# Fitting a minibinder to the surface of a DUF3052 protein

The surface we are looking at today consists of several loops, a little of a strand and one face of a helix, with aspartates scattered across it. It belongs to our target, a DUF3052 domain-containing protein from Actinomycetes, and it was covered by a 70-residue minibinder with three helices.

Here is the target: MSSTAGGGSTQTHGDQQEAATPTGGPAERMGLTRGMVVQELGWDQDTDDALRVAIEDAIDADMVDGDHGNVVDAVVLWWREDDGDLVDGLVDALTDLVGGGSIWLLTPKVGRPQSVDAADIAEAAPIAGLAQTTTATVSKDWAATRLVAPKPPA

And here is the starting binder: PPYDPNDPAFLVAMRRRYWEAGRILRRRGPEAAAEALERHYEAMRERFGEGLTFEAFLRFLLALYRRYRQ

Predicted complex (target, then binder):
């Protein structure tokens, strides 16, 4: 039987680098906590399974896949240079995301195949209507950039 | 229950399947992509209903390819 991780279902079972002074696990550094519904998009065999497990442990649930069909609190988007136009991917990732929620864009680090330049992220985010706020050190091979969806004014 | 090709949920799901299939094709070649498309079709039929034929599924993917050509 296939318990397949392609859409988030690992049971479920990281880092701030730099002098090894972690301030919590990698999911905590991404602001992902118990009770959140987190959607995973762009999973493939090259993703960081340890990070996926850490996220699911922290939220105490499996991440939902692209077929979830309901509002999510955050999106984890795995995106490689050859996955297509980043603006299109970010606009798609906004589809189910709550206003004010975050997309954590995971891209292969510089020096890895299919890396995505930070300048391209900085250029694409505002075109997709997102604000780039911060990065986090959560994976050996994947850079993590936080992009925030706007909230309509009350 | 018949599927509705204008359902926004269907359109989003097809777009995401299009991206996944394109990635598989580029990285693993056409035979792996064909196998993935069969699995994608079965998942879409289970979710959106038996009215979705494989031919209609493939036509939708072709329309997306023409729109998004990379």
């Amino acid at each position: 039987m296939s318990s397949t991780a392609g859409g988030g279902s690992t049971q479920t079972h990281g880092d701030q680098q730099e002098a090894a002074t972690p301030t919590g696990g990698p999911a905590e550094r991404m602001g992902l906590t118990r009770g959140m519904v987190v959607q995973e998009l762009g999973w493939d065999q090259d993703t960081d399974d340890a990070l996926r497990v850490a996220i699911e442990d922290a939220i105490d649930a499996d991440m939902v896949d692209g077929d979830h069909g309901n509002v999510v609190d955050a999106v984890v988007l795995w995106w490689r240079e050859d996955d297509g136009d980043l603006v299109d991917g970010l606009v798609d990732a906004l589809t189910d995301l709550v206003g004010g929620g975050s997309i954590w864009l995971l891209t292969p680090k510089v020096g890895r195949p299919q890396s995505v330049d930070a300048a391209d992220i900085a250029e694409a985010a505002p075109i997709a209507g997102l604000a780039q706020t911060t990065t986090a050190t959560v994976s050996k091979d994947w850079a993590a950039t936080r992009l925030v969806a706007p909230k309509p004014p009350a | 229950p018949p599927y509705d090709p204008n359902d926004p949920a269907f359109l989003v799901a097809m777009r995401r399947r299009y991206w996944e299939a394109g990635r598989i094709l580029r990285r693993r070649g056409p035979e792996a992509a064909a196998e993935a498309l069969e699995r994608h079709y079965e998942a879409m039929r289970e979710r959106f209903g038996e009215g979705l034929t494989f031919e209609a599924f493939l036509r939708f993917l072709l329309a997306l390819y023409r729109r998004y050509r990379q």

Every structure and outcome I describe came from a model's prediction, not from an experiment.

At the start, the binder's first helix made most of the contacts, with help from R47 on its second. Each variant was built on the best design so far, which I'll call the reference, and compared with it. All changes were to the binder.

## The third helix and the contacts near the target's strand

We begin with L61M, in the third helix, where the leucine had no lasting contact with the target. The change was predicted to be tolerated, with binding about level, and the starting design remained the reference. Methionine found no partner either, as one might expect of a hydrophobic swap away from the interface.

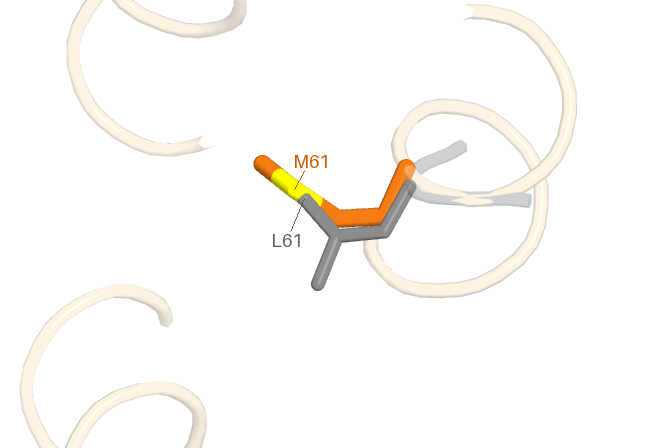
L61M, with the old side chain in gray and the new in orange; target residues, blue in the close-ups, are too distant to appear here. Dashes in these pictures mark polar contacts in a single prediction; the text counts only contacts that most of the models share.

The next variant combined R16F, R27I and Q70M. R16 lay against the target's L41, G66 and D92, hydrogen-bonding to the G66 and D92 backbones and forming a salt bridge with D92. R27 paired with target D46 and D82, while the terminal Q70 had no regular partner. Computed binding went down. The binder could not be placed reliably, perhaps because hydrophobic side chains cannot replace those polar links.

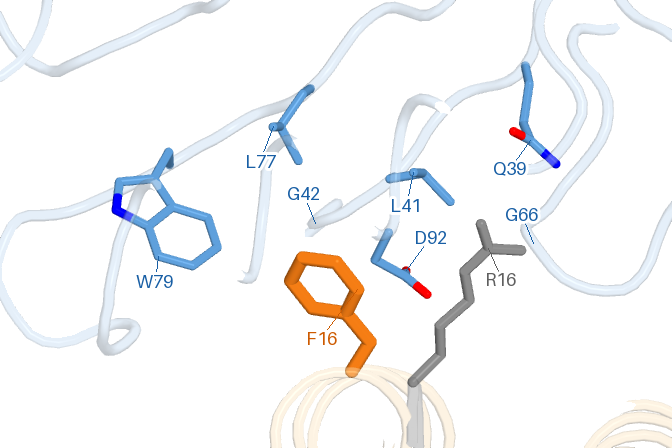
R16F among target residues including L41, G66, W79 and D92.

Then came R16S alone, putting a small serine where arginine had reached the target's L41, G66 and D92. It scored far below the reference, and no dependable binding arrangement emerged. Here we can assign the loss to one position: serine was probably too short to span those contacts, and it carried no charge.

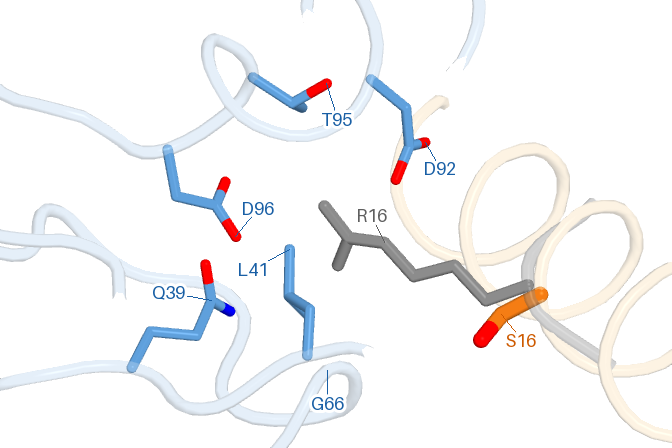
R16S overlaid on the reference pose, near target L41, G66 and D92.

## The first helix, between the target's loops and helix

E20D shortened an acidic side chain in the first helix that had made no consistent target contact. This was predicted to boost binding, and the variant became the reference. The aspartate only grazed the target's W43, so the contacts do not really explain the gain.

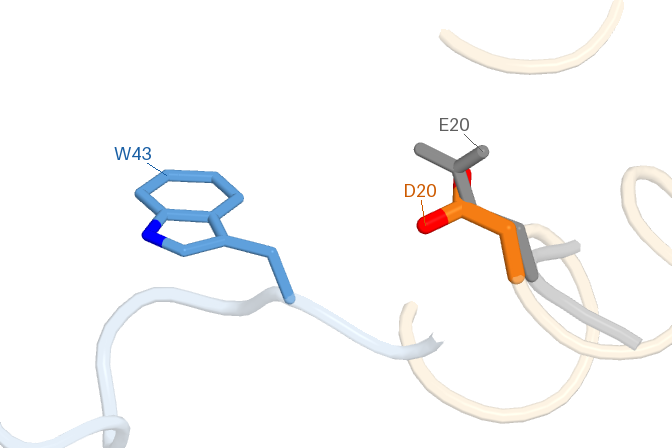
E20D beside target W43.

On that background came R15K, D20I and Y68K. R15 had rested on the target's D92 in a salt bridge, D20 had brushed W43, and Y68, in the third helix, had brushed D88. The variant underperformed badly in silico, leaving its position on the target uncertain. A weaker pairing with D92 is one possibility, but any of the changes could have contributed.

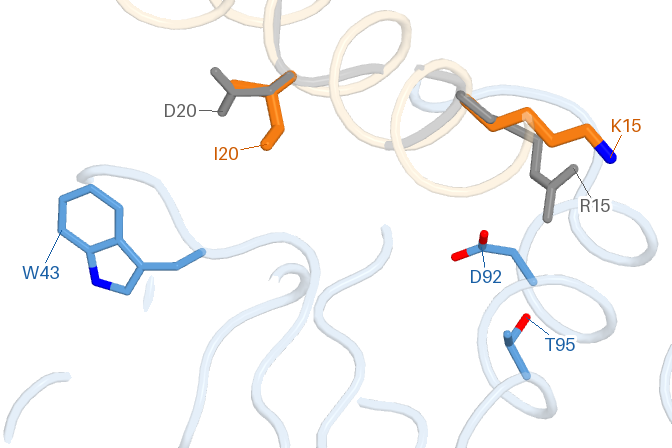
R15K and D20I overlaid on the reference pose, with target W43, D92 and T95.

R17Q and R27L replaced arginines facing the target's loops, where R17 paired with D67 and R27 with D46 and D82. Computed binding fell sharply, and the model settled on no convincing complex. Both replacements were neutral, so lost charge attraction is the likely cause.

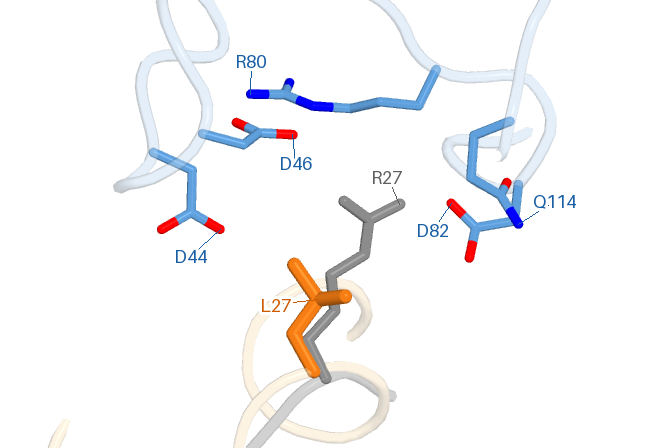
R27L overlaid on the reference pose, near target D46, R80 and D82.

Next, take L11Q with W19R, both in the first helix. L11 had no persistent contact, whereas W19 lay against D88, G89 and D92 on the target's helix. This variant scored far above the reference and replaced it.

Q11 remained unengaged, but R19 leaned on the target's W79 and formed a salt bridge with D92. Arginine plausibly suited this spot because it can both lie against an aromatic ring and pair with a carboxylate, though W19R was not tested alone. Other contacts shifted too: binder V12 moved from target T95 to D92, binder R28 picked up target Q45, and binder R16 lost its packing against G66 and D92 while keeping the backbone hydrogen bonds.

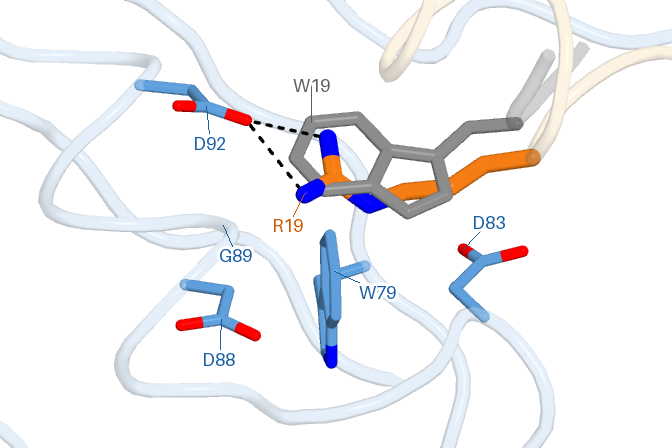
W19R with target W79, D83, D88, G89 and D92.

## Around the target's D92 and D67

R15N and R19D altered arginines that both paired with the target's D92, with R19 also touching W79. Together they were predicted to be severely damaging, and no trustworthy pose was found. Removing positive charge and setting an aspartate near D92 probably turned local attraction into repulsion.

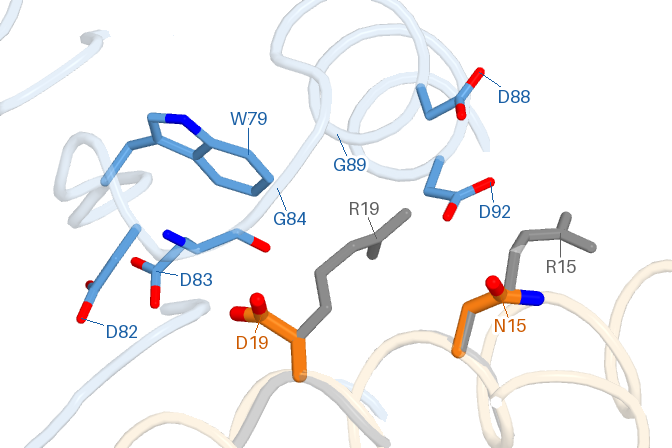
R19D and R15N overlaid on the reference pose, near target W79, D88 and D92.

Another variant carried V12R, E38F and L61F, one change in each helix. Only V12 had been in regular contact, nestled against the target's D92. Computed binding went down steeply, with no reliable placement to inspect. Arginine may have been too bulky for the valine's place despite the acid nearby, or the phenylalanines may have disturbed the binder's fold.

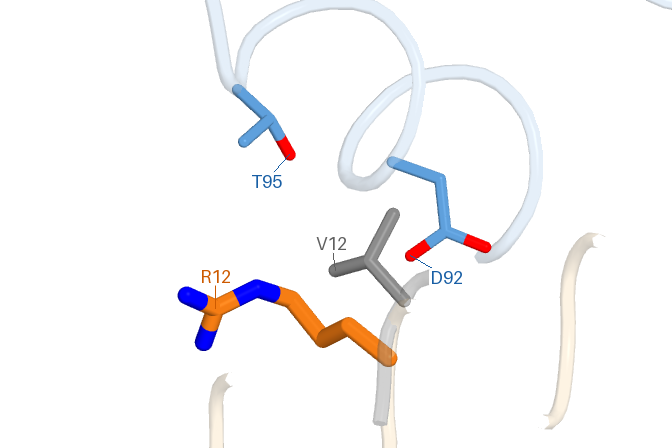
V12R beside target D92 and T95.

Now consider three neighbours changed together: R15L, R16K and R17K. R15 had paired with the target's D92 and R17 with its D67, while R16 touched L41 and bonded to the G66 and D92 backbones. The set was predicted to diminish binding greatly, and the docking became uncertain. Lysine keeps the charge but lacks arginine's flat, hydrogen-bonding guanidinium group, which may have mattered alongside the charge lost at position 15.

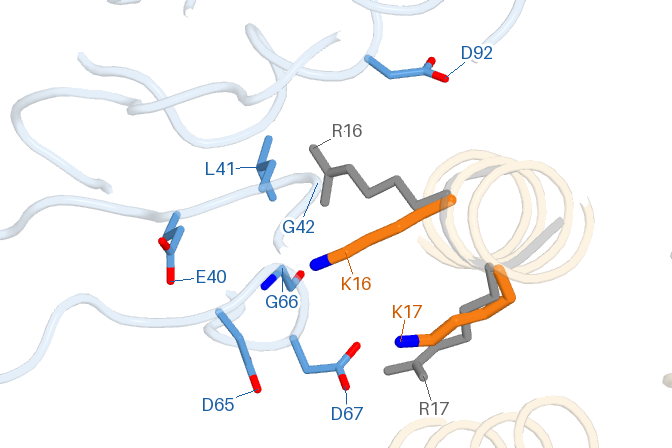
R16K and R17K overlaid on the reference pose, near target L41, G66, D67 and D92.

I24V and R47L came next. I24 had only skimmed the target's D44. R47 reached from the second helix to lie against D67, pair with its charge and hydrogen-bond to the G66 backbone. The variant scored far below the reference and gave no clear binding mode. Leucine can make neither polar link, so I suspect R47L, although I24V cannot be excluded.

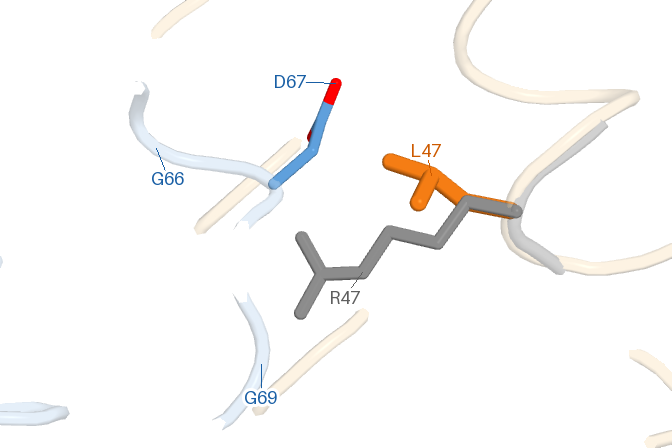
R47L overlaid on the reference pose, with target G66, D67 and G69.

## Along the target's W79 to D83 loop

R19N changed only the arginine lying between the target's W79 and D92. It underperformed by a wide margin in silico, without a credible pose. Short, neutral asparagine presumably offered neither the reach and charge of arginine nor the broad packing surface of the earlier tryptophan.

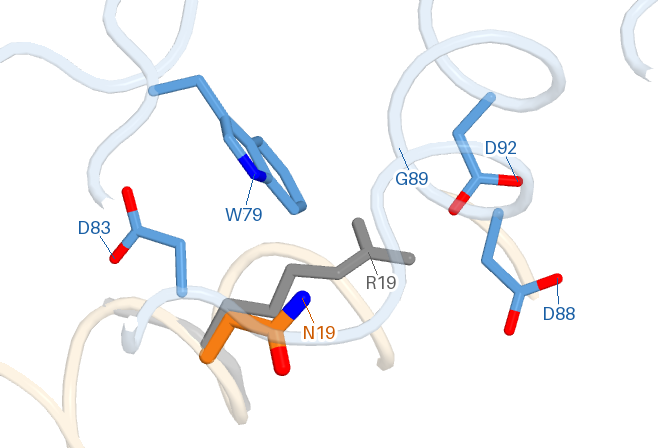
R19N overlaid on the reference pose, near target W79, D88 and D92.

Farther along the first helix, R26D reversed the charge of a residue that had held the target's D82 through packing, a salt bridge and a backbone hydrogen bond. Computed binding went down. The binder adopted a different pose, with its D26 against the target's W43. Repulsion from D82 may have disfavoured the earlier arrangement.

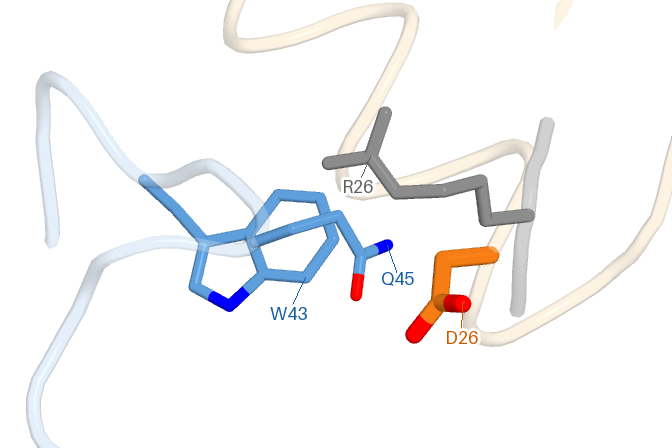
R26D with target W43 and Q45, the old binder overlaid on the new pose.

R15P, R19W and R27K then arrived together. R15 and R19 had shared the target's D92, R19 also met W79, and R27 bridged D46 and D82 close to the target's positively charged R80. The combination was predicted to be highly damaging, and the complex was poorly defined. Proline tends to break helices, tryptophan fitted earlier designs but could not form a salt bridge, and lysine may have bridged less well. We cannot separate those effects.

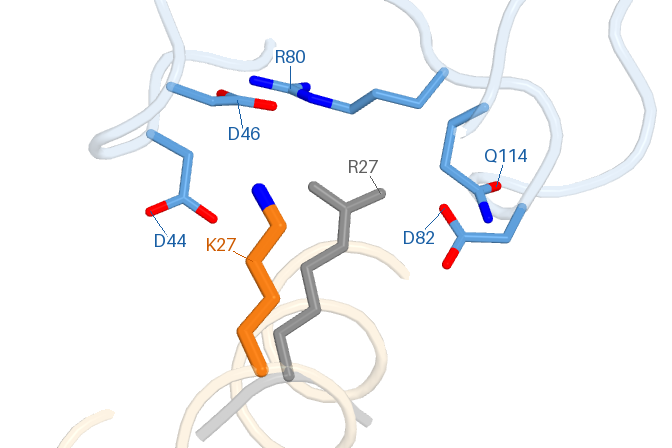
R27K overlaid on the reference pose, near target D46, R80 and D82.

## The rim of the interface and the face of the first helix

A9L, near the start of the first helix, was combined with L61M and A63E in the third. None of the original residues had kept up a contact with the target. The variant outperformed the reference in silico, and all three changes were carried forward. L9 made only glancing contact with the target's T95, and M61 and E63 stayed uninvolved, so the contacts leave the gain largely unexplained. L61M alone had made little difference in the starting design.

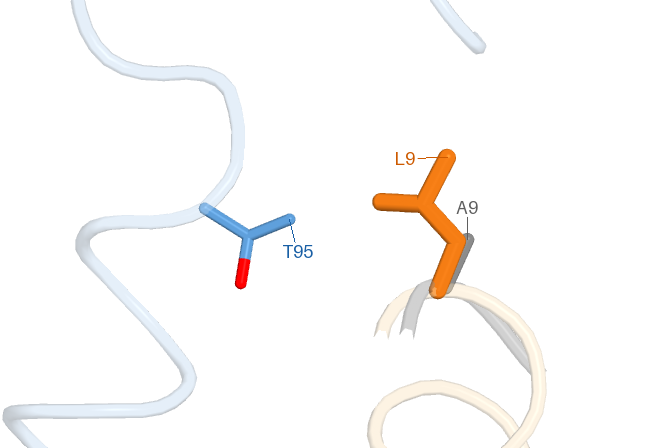
A9L beside target T95.

R15K, R17K and R23K swapped arginines for lysines. R15 had paired with the target's D92 and R17 with its D67, while R23 lay against D44 and R80 and bridged D44 and D83. Computed binding dropped a long way, and the binder had no assured placement. Since the net charge was unchanged, arginine's length or hydrogen-bonding geometry probably mattered at one or more of these positions.

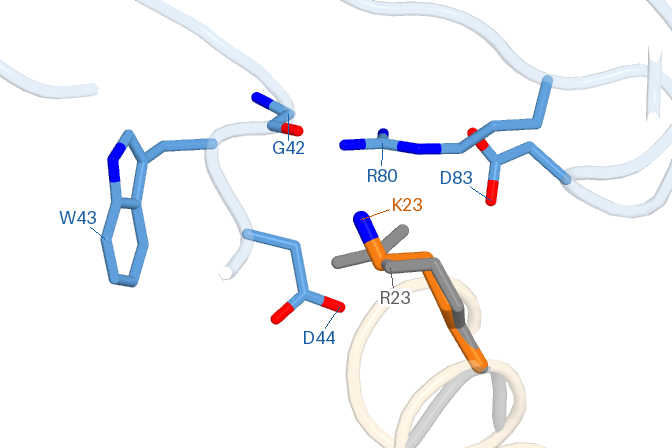
R23K overlaid on the reference pose, near target D44, R80 and D83.

V12Q and R19A replaced the valine resting on the target's D92 and the arginine linking W79 with D92. This variant scored far below the reference, with too uncertain a pose to read contacts from. Alanine's short reach is a likely reason, consistent with R19N, though the larger, polar glutamine may also have contributed.

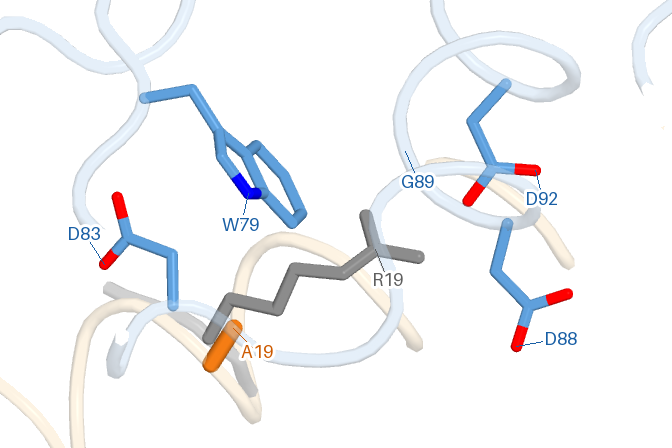
R19A overlaid on the reference pose, near target W79, D88 and D92.

## The whole interface

The best design overall was the one that added A9L, L61M and A63E to the earlier E20D, L11Q and W19R. It scored far above the start, and its interface was predicted with confidence.

Here is its sequence: PPYDPNDPLFQVAMRRRYRDAGRILRRRGPEAAAEALERHYEAMRERFGEGLTFEAFLRFMLELYRRYRQ

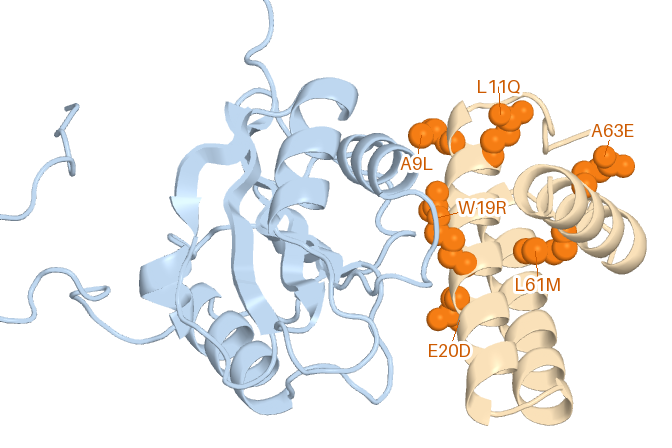
The final complex, with the target in pale blue, the binder in pale orange and side chains that differ from the start as orange spheres.

So what does this target want from a binder? The predictions favoured a helix presenting arginines to its aspartates. Single changes made the clearest case for binder R16, which reached target L41 and the G66 and D92 backbones, and for R19, which met W79 and D92. A charge reversal also supported keeping R26 opposite target D82.

The remaining evidence was less direct. Binder R15 paired with target D92, R17 and R47 with D67, R23 with D44 and D83, and R27 with D46 and D82, while the compact V12 rested on D92. These were changed only in combinations, all of which underperformed. Binder R28, paired with target D44, was never varied.

The predictions therefore favour keeping those arginines and a small hydrophobic side chain at position 12, and exploring peripheral positions such as 9, 11, 20 and 63. They argue against short, neutral or acidic replacements along the arginine face, against risking proline within the helix, and against assuming that lysine can stand in for arginine.